Designing a minibinder against a bacterial ferredoxin, one mutation at a time

The target was a bacterial ferredoxin, a member of a family of small electron-carrying proteins whose cysteines hold iron-sulfur clusters. Every structure and every binding outcome I describe was computed; nothing was measured at the bench.

The target sequence was: MEKKTRKILRSNERCAGCGLCVLTCSFFNFGVFGMSRSFMRLERDDRTTSFVLSIDDGCKSCGECVRACAYKALRWEDEDPRSRS

We started from a 94-residue helical minibinder: GVEEIRRIAREFVQSPDVTPFNALDVKKELDEIAKNAPEEERPRSERIAGAGTLGLALIFAPESDMALELIRLLGEEAQELAREILDLYAAKNS

In the starting model, three stretches of the binder met the target. Helix 2 ran along the strand residues E43, R44 and F51, where the binder's F21 and L24 lay, and the binder's D25 formed a salt bridge with the target's R44. Lower down that helix, K27 hydrogen-bonded to the backbone of C18, and D31 to S36. Helix 3 set L54, A57, L58 and F60 over the target's L20, L23 and C18. Helix 4 brought M66, L70 and L73 to a greasy patch built from T24, F27, F28 and F33, with E69 in a salt bridge to R67. I'll call the best design so far the template, and each new design was compared with it.

The first design carried two mutations, N22D on helix 2 and G50S on helix 3. As a result of N22D and G50S, predicted affinity decreased, and the template stayed. At position 22, both the old asparagine and the new aspartate only grazed the target's R44. S50 did more than the glycine had, resting on F33 and hydrogen-bonding to its backbone. Meanwhile P20 lost G17, and K27 lost M35. The contacts don't settle which mutation cost more, or why the new hydrogen bond didn't pay.

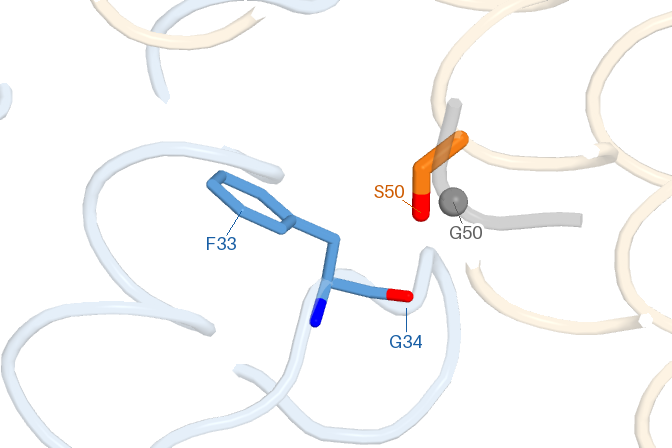
G50S in close-up, with the old side chain in gray, the new one in orange and the target's F33 and G34 in blue. Here and below, any dashes link polar atoms that lie close in one sampled model; the text follows the consensus of the predictions, so the two can differ.

Next came L54K on helix 3 with L74V, in the loop after helix 4. Once both were made, the modelled interaction with the target was undermined, so neither was kept. L54 had rested on the target's L23. K54 still reached L23, and L20 too, but it put a positive charge among greasy residues, which may have been costly. V74 kept its predecessor's contact with F33. Helix 4 also lost ground, including the E69 salt bridge with R67. The pair was tested together, so the blame can't be divided.

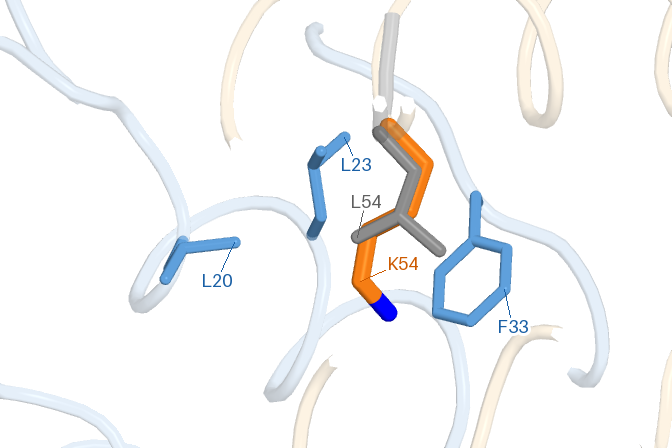
L54K in close-up, with the target's L20, L23 and F33.

The third design had one mutation, F21I on helix 2. F21I on the binder: predicted binding about flat vs the template, which stayed in place. F21 had spread across R44, D45, D46, T49 and F51, with a backbone hydrogen bond to R44. I21 kept R44, T49 and F51 but lost that hydrogen bond, and D25 lost its salt bridge with R44. Since the prediction hardly moved, the aromatic ring was probably not essential here.

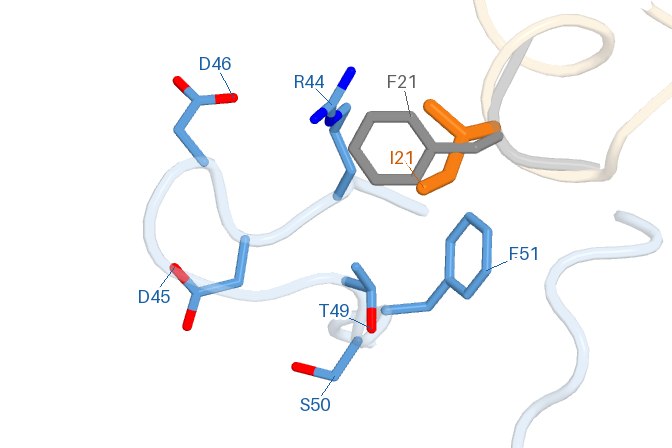
F21I in close-up, with the target's R44, D45, D46, T49, S50 and F51.

Then we had K27N on helix 2 and A61Y in the loop after helix 3. As a result of K27N and A61Y, predicted affinity decreased, and the template was unchanged. K27 had hydrogen-bonded to the backbone of C18 and touched M35. The shorter N27 was left with only faint contact to either, which could account for some of the loss. Y61 gave up A61's contact with L20 but gained A16, Y71 and a hydrogen bond to the backbone of A16. P20 also came away from G17 and F51. Again, the two effects can't be separated.

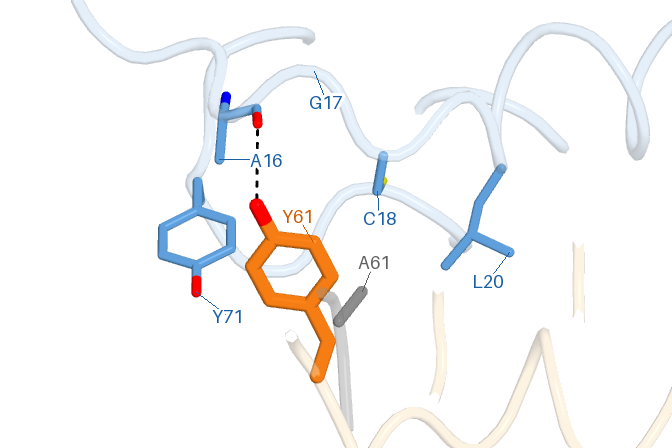
A61Y in close-up, with the target's A16, G17, C18, L20 and Y71.

The next design carried L24F, in the middle of helix 2. Once L24F was made, the computed interaction with the target was preserved, about as in the template, and the leucine stayed. L24 had lain against E43 and R44. F24 held both and added L42. Both side chains are large and nonpolar, so this spot seemed able to take either.

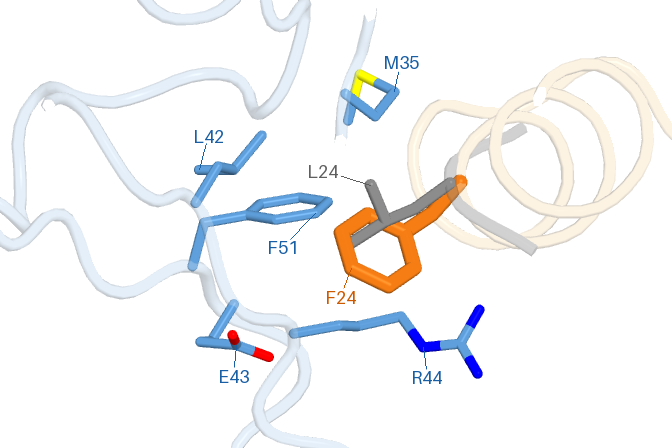
L24F in close-up, with the target's M35, L42, E43, R44 and F51.

We moved to the loop between helices 3 and 4 with E63T. E63T on the binder: predicted binding about flat vs the template, so it wasn't carried forward. E63 had only brushed the target's A70, and T63 did the same. Elsewhere, the binder's E46 picked up a salt bridge with R37. With so little contact at position 63 before or after, a small effect made sense.

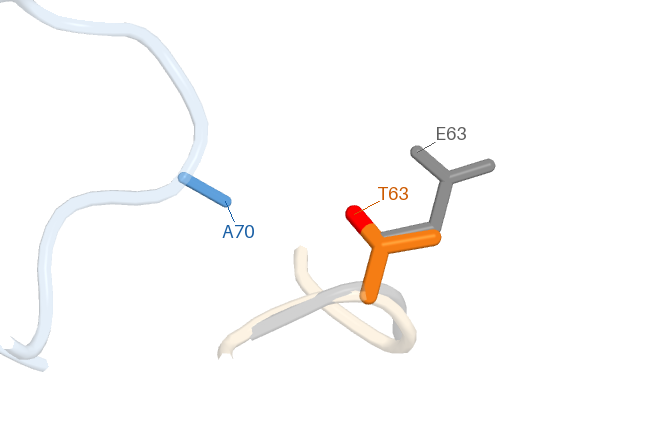
E63T in close-up, with the target's A70.

The same position was then given a proline, E63P. As a result of E63P, predicted affinity held at about the same level, and E63 remained in the template. P63 had no steady contact with the target. Its neighbor P62 gained A70 and Y71, while A61 lost C18 and S64 lost its hydrogen bond to the backbone of A68. Those gains and losses may roughly have cancelled.

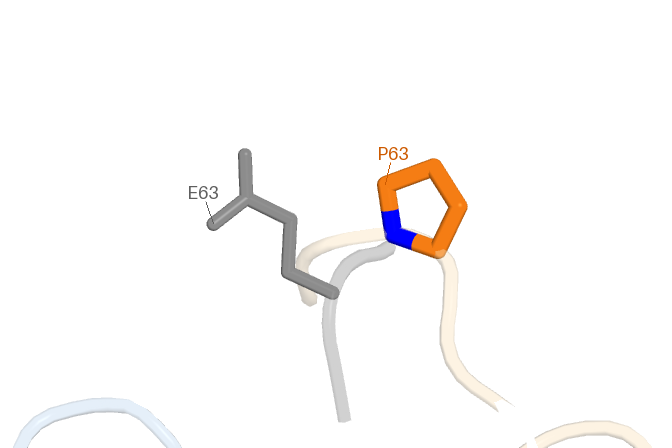
E63P in close-up, with no target residue close enough to be drawn.

Back on helix 3, one design combined A57L with L58V. Once the two were made, the modelled interaction with the target was undermined, and the template stood. A57 and L58 had both rested on the target's L20. L57 reached more, touching C18, G19 and L20, but the smaller V58 lost steady contact altogether. On helix 2, P20 and K27 also lost contacts. One reading is that the larger side chain at 57 shifted the fit, though the pairing leaves that open.

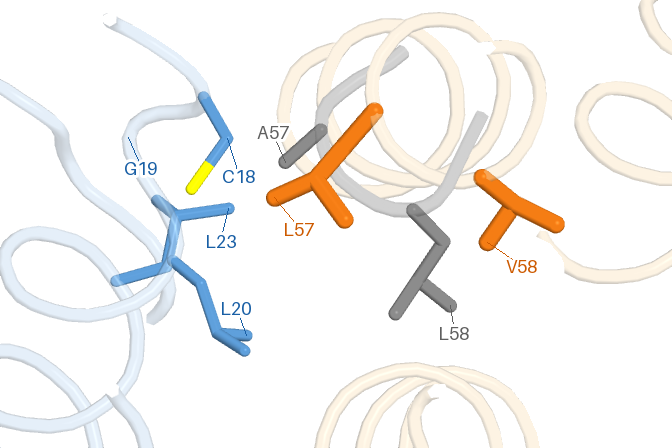
A57L and L58V in close-up, with the target's C18, G19, L20 and L23.

The next pair was F21V on helix 2 and A57F on helix 3. F21V and A57F on the binder: predicted binding far down vs the template, so both were dropped. V21 kept only R44 and F51 from F21's broad footprint, and lost the backbone hydrogen bond to R44. F57 held L20 and added C18. L24 let go of E43 and R44, moving onto F51. F21I had also lost that hydrogen bond at little cost, so its loss alone is a poor explanation. The bulk of F57 may have mattered more, but no design tested it alone.

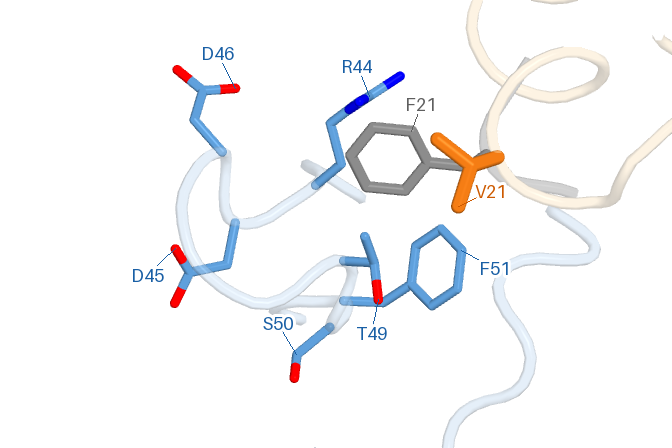
F21V in close-up, with the target's R44, D45, D46, T49, S50 and F51.

Then came T53S on helix 3 with E63R in the following loop. As a result of T53S and E63R, predicted affinity increased, and both mutations went into a new template. The contacts hardly account for it. S53 kept L23 but lost M35, and R63 still only grazed A70. The one clear gain was elsewhere, where D31 hydrogen-bonded to the backbone of M35. The improvement belongs to the pair.

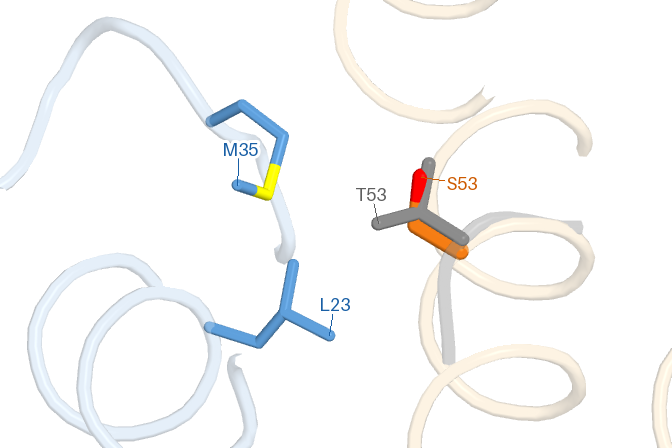
T53S in close-up, with the target's L23 and M35.

On that template we tried F60Y, near the end of helix 3. Once F60Y was made, the computed interaction with the target was preserved at about the template's level, and F60 stayed. F60 had touched C18 and formed a backbone hydrogen bond to Y71. Y60 kept the hydrogen bond but lost C18. A61 and S64 lost contacts as well, while L54 gained F33. The added hydroxyl found no partner on the target, which fits the lack of benefit.

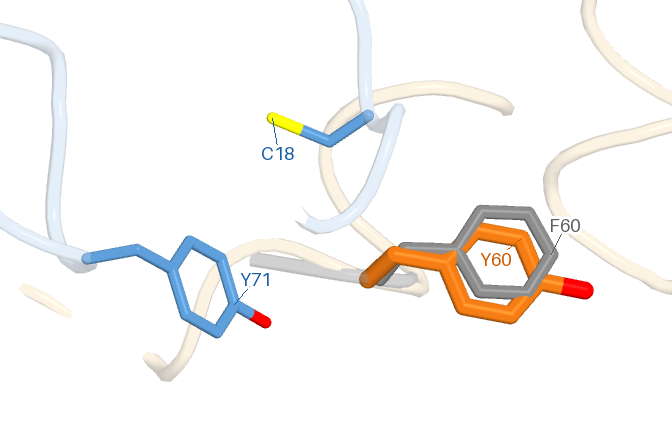
F60Y in close-up, with the target's C18 and Y71.

The next design combined P20E, at the start of helix 2, with L58M on helix 3. P20E and L58M on the binder: predicted binding far down vs the template, which was kept. P20 had touched G17 and F51, and E20 retained only F51. M58 lost L58's contact with L20. On helix 4, M66 and L73 both came off F28, and L73 also left F33. That loss of greasy contact fits a large drop, but it can't be assigned to either mutation.

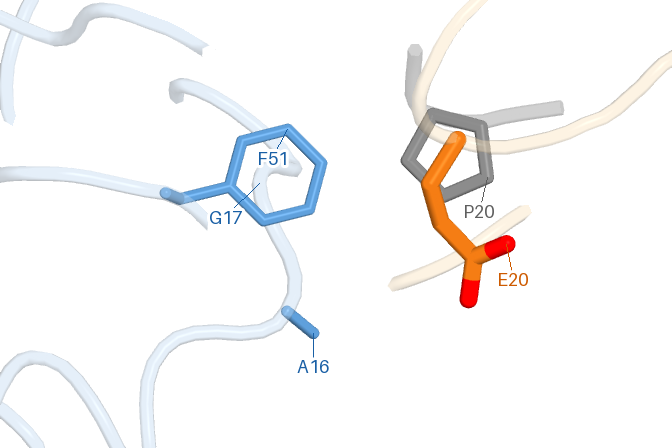
P20E in close-up, with the target's A16, G17 and F51.

After that came Q14L on helix 1 and F21Q on helix 2. As a result of Q14L and F21Q, predicted affinity increased, and both were carried forward. Position 14 had no steady contact with the target before or after. Q21 kept the backbone hydrogen bond to R44, stayed against R44 and F51, and added a side-chain hydrogen bond to the backbone of T49. It gave up contacts with D45, D46 and S50. A polar side chain plausibly suits this polar edge, though Q14L may have contributed away from the interface.

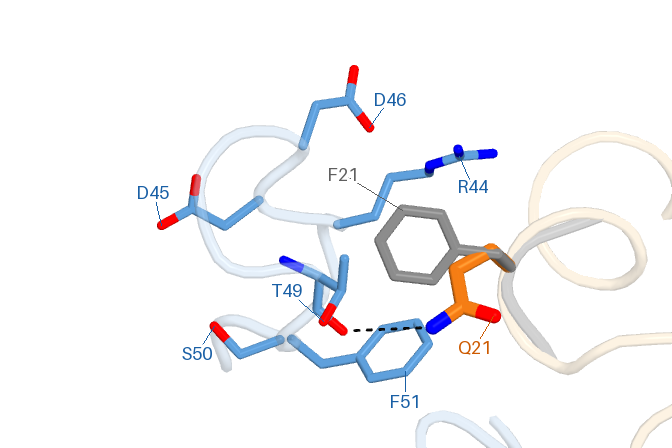
F21Q in close-up, with the target's R44, D45, D46, T49, S50 and F51.

Helix 4 was next, with E69R and L73I together. Once they were made, the modelled interaction with the target was severely undermined, and the template held its place. E69 had formed a salt bridge with the target's R67, whereas R69 set one positive charge near another. L73 had lain against F27, F28 and F33, and I73 kept only F27. Either change could hurt, and the design didn't isolate them.

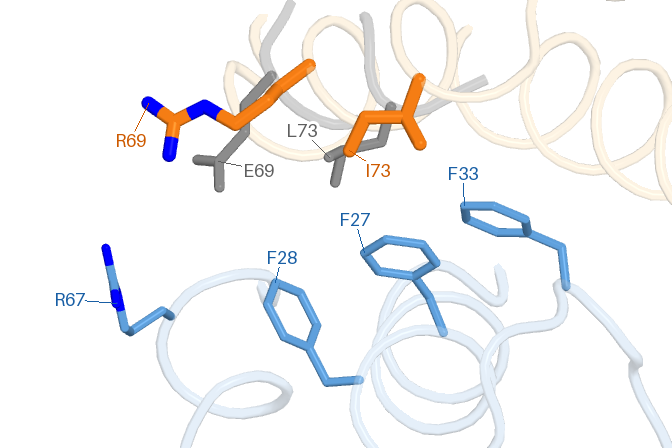
L73I and E69R in close-up, with the target's F27, F28, F33 and R67.

A single mutation on helix 3 followed, E46R. E46R on the binder: predicted binding far down vs the template, so E46 remained. In the template, E46 formed a salt bridge with the target's R37. R46 lost it and rested on V32 instead. Swapping an attractive charge for a repulsive one near R37 is the likeliest reason.

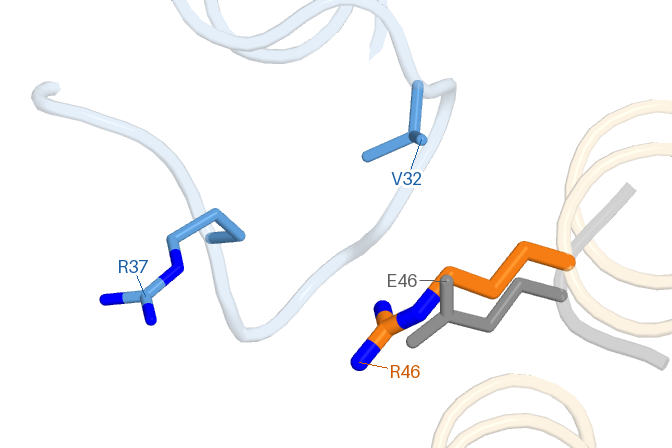
E46R in close-up, with the target's V32 and R37.

Position 46 was changed again in the next design, E46A, along with D25M on helix 2. As a result of D25M and E46A, predicted affinity decreased sharply, and neither was kept. In the template, D25 bridged to R44 and E46 to R37. Both mutations replaced a negative side chain with an uncharged one, removing two possible salt bridges. The model gave no trustworthy placement for this variant, so its new contacts can't be read.

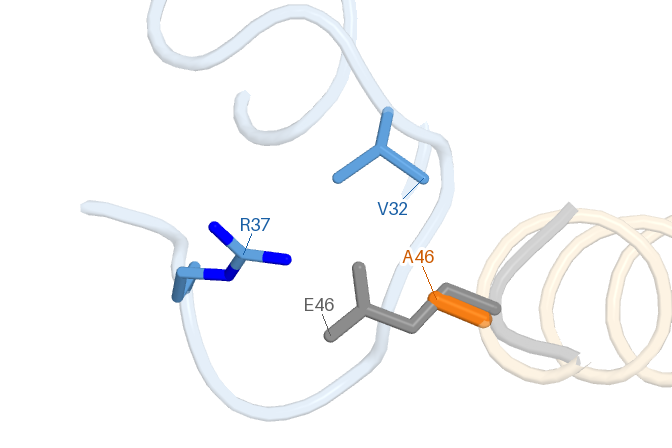
E46A in close-up, with the variant laid onto the earlier design's pose and the target's V32 and R37 shown.

Then D25 was changed alone, to phenylalanine: D25F. Once D25F was made, the computed interaction with the target was preserved at about the template's level, and the aspartate stayed. D25 gave up its salt bridge with R44, and F25 made no steady contact in return. That bridge therefore seemed to add little by itself. It also hints that E46A weighed more in the previous pair, although methionine was never tried alone at 25.

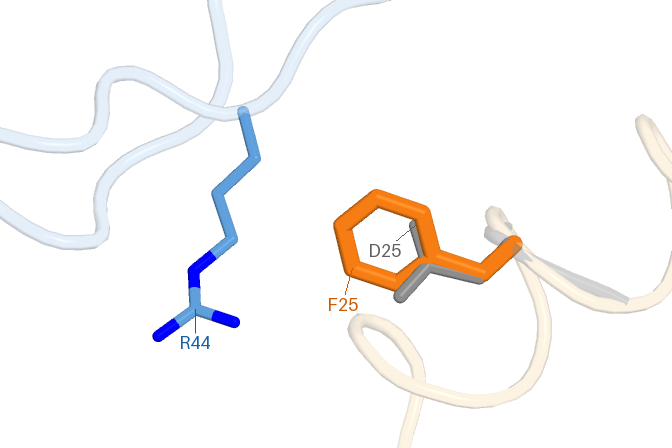
D25F in close-up, with the target's R44.

The next design returned to the end of helix 3 with F60M. F60M on the binder: predicted binding up vs the template, and the mutation was carried forward. M60 kept F60's contact with C18 but lost the backbone hydrogen bond to Y71. Around it, L54 gained F33, P62 gained A70 and R63 gained L20, while M66 lost R67. A flexible, nonpolar side chain may suit this spot, with the neighboring gains helping.

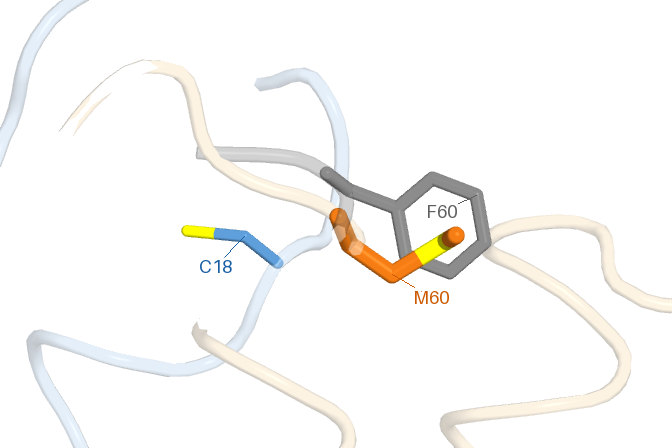
F60M in close-up, with the target's C18.

That completed the series, and this last template was the best design overall, predicted to bind far better than the start. It carried Q14L, F21Q, T53S, E63R and F60M: GVEEIRRIAREFVLSPDVTPQNALDVKKELDEIAKNAPEEERPRSERIAGAGSLGLALIMAPRSDMALELIRLLGEEAQELAREILDLYAAKNS

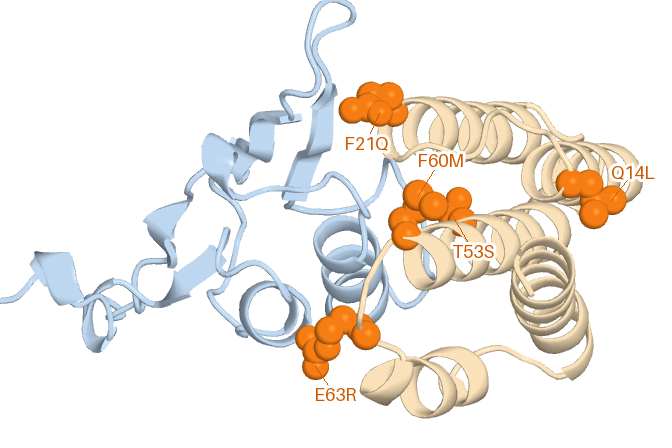
The whole final complex, with the target in pale blue, the binder in pale orange and the side chains that differ from the start as orange spheres.

So what does this target want from a binder? The predictions favor a greasy core with charges placed around it. Leucines at 54, 70 and 73 cover L23, T24 and the phenylalanines F27, F28 and F33, and L58 sits on L20. Lysine at 54, isoleucine at 73, and valine or methionine at 58 all appeared in weaker designs, though always with a second mutation. Position 57 is best kept small on present evidence, since leucine and phenylalanine there both came with losses, again in pairs. Position 60 favors methionine over phenylalanine, with tyrosine no improvement.

Around that core, the target's arginines call for negative partners. The clearest case is E46 facing R37, where arginine alone was predicted to be very costly. E69 facing R67 looks worth keeping too, with less certainty. D25 facing R44 appears optional. K27, reaching the backbone of C18, is also worth keeping, though asparagine was tested only alongside another change.

At 21, glutamine looks favorable beside R44 and T49, with Q14L sharing the credit, and isoleucine was tolerated. At 63, arginine came with a gain shared with T53S, and in the final model it hydrogen-bonds to the backbones of R67 and A68. What the predictions warn against most is positive charge facing R37 and, more tentatively, facing R67 or set within the greasy core.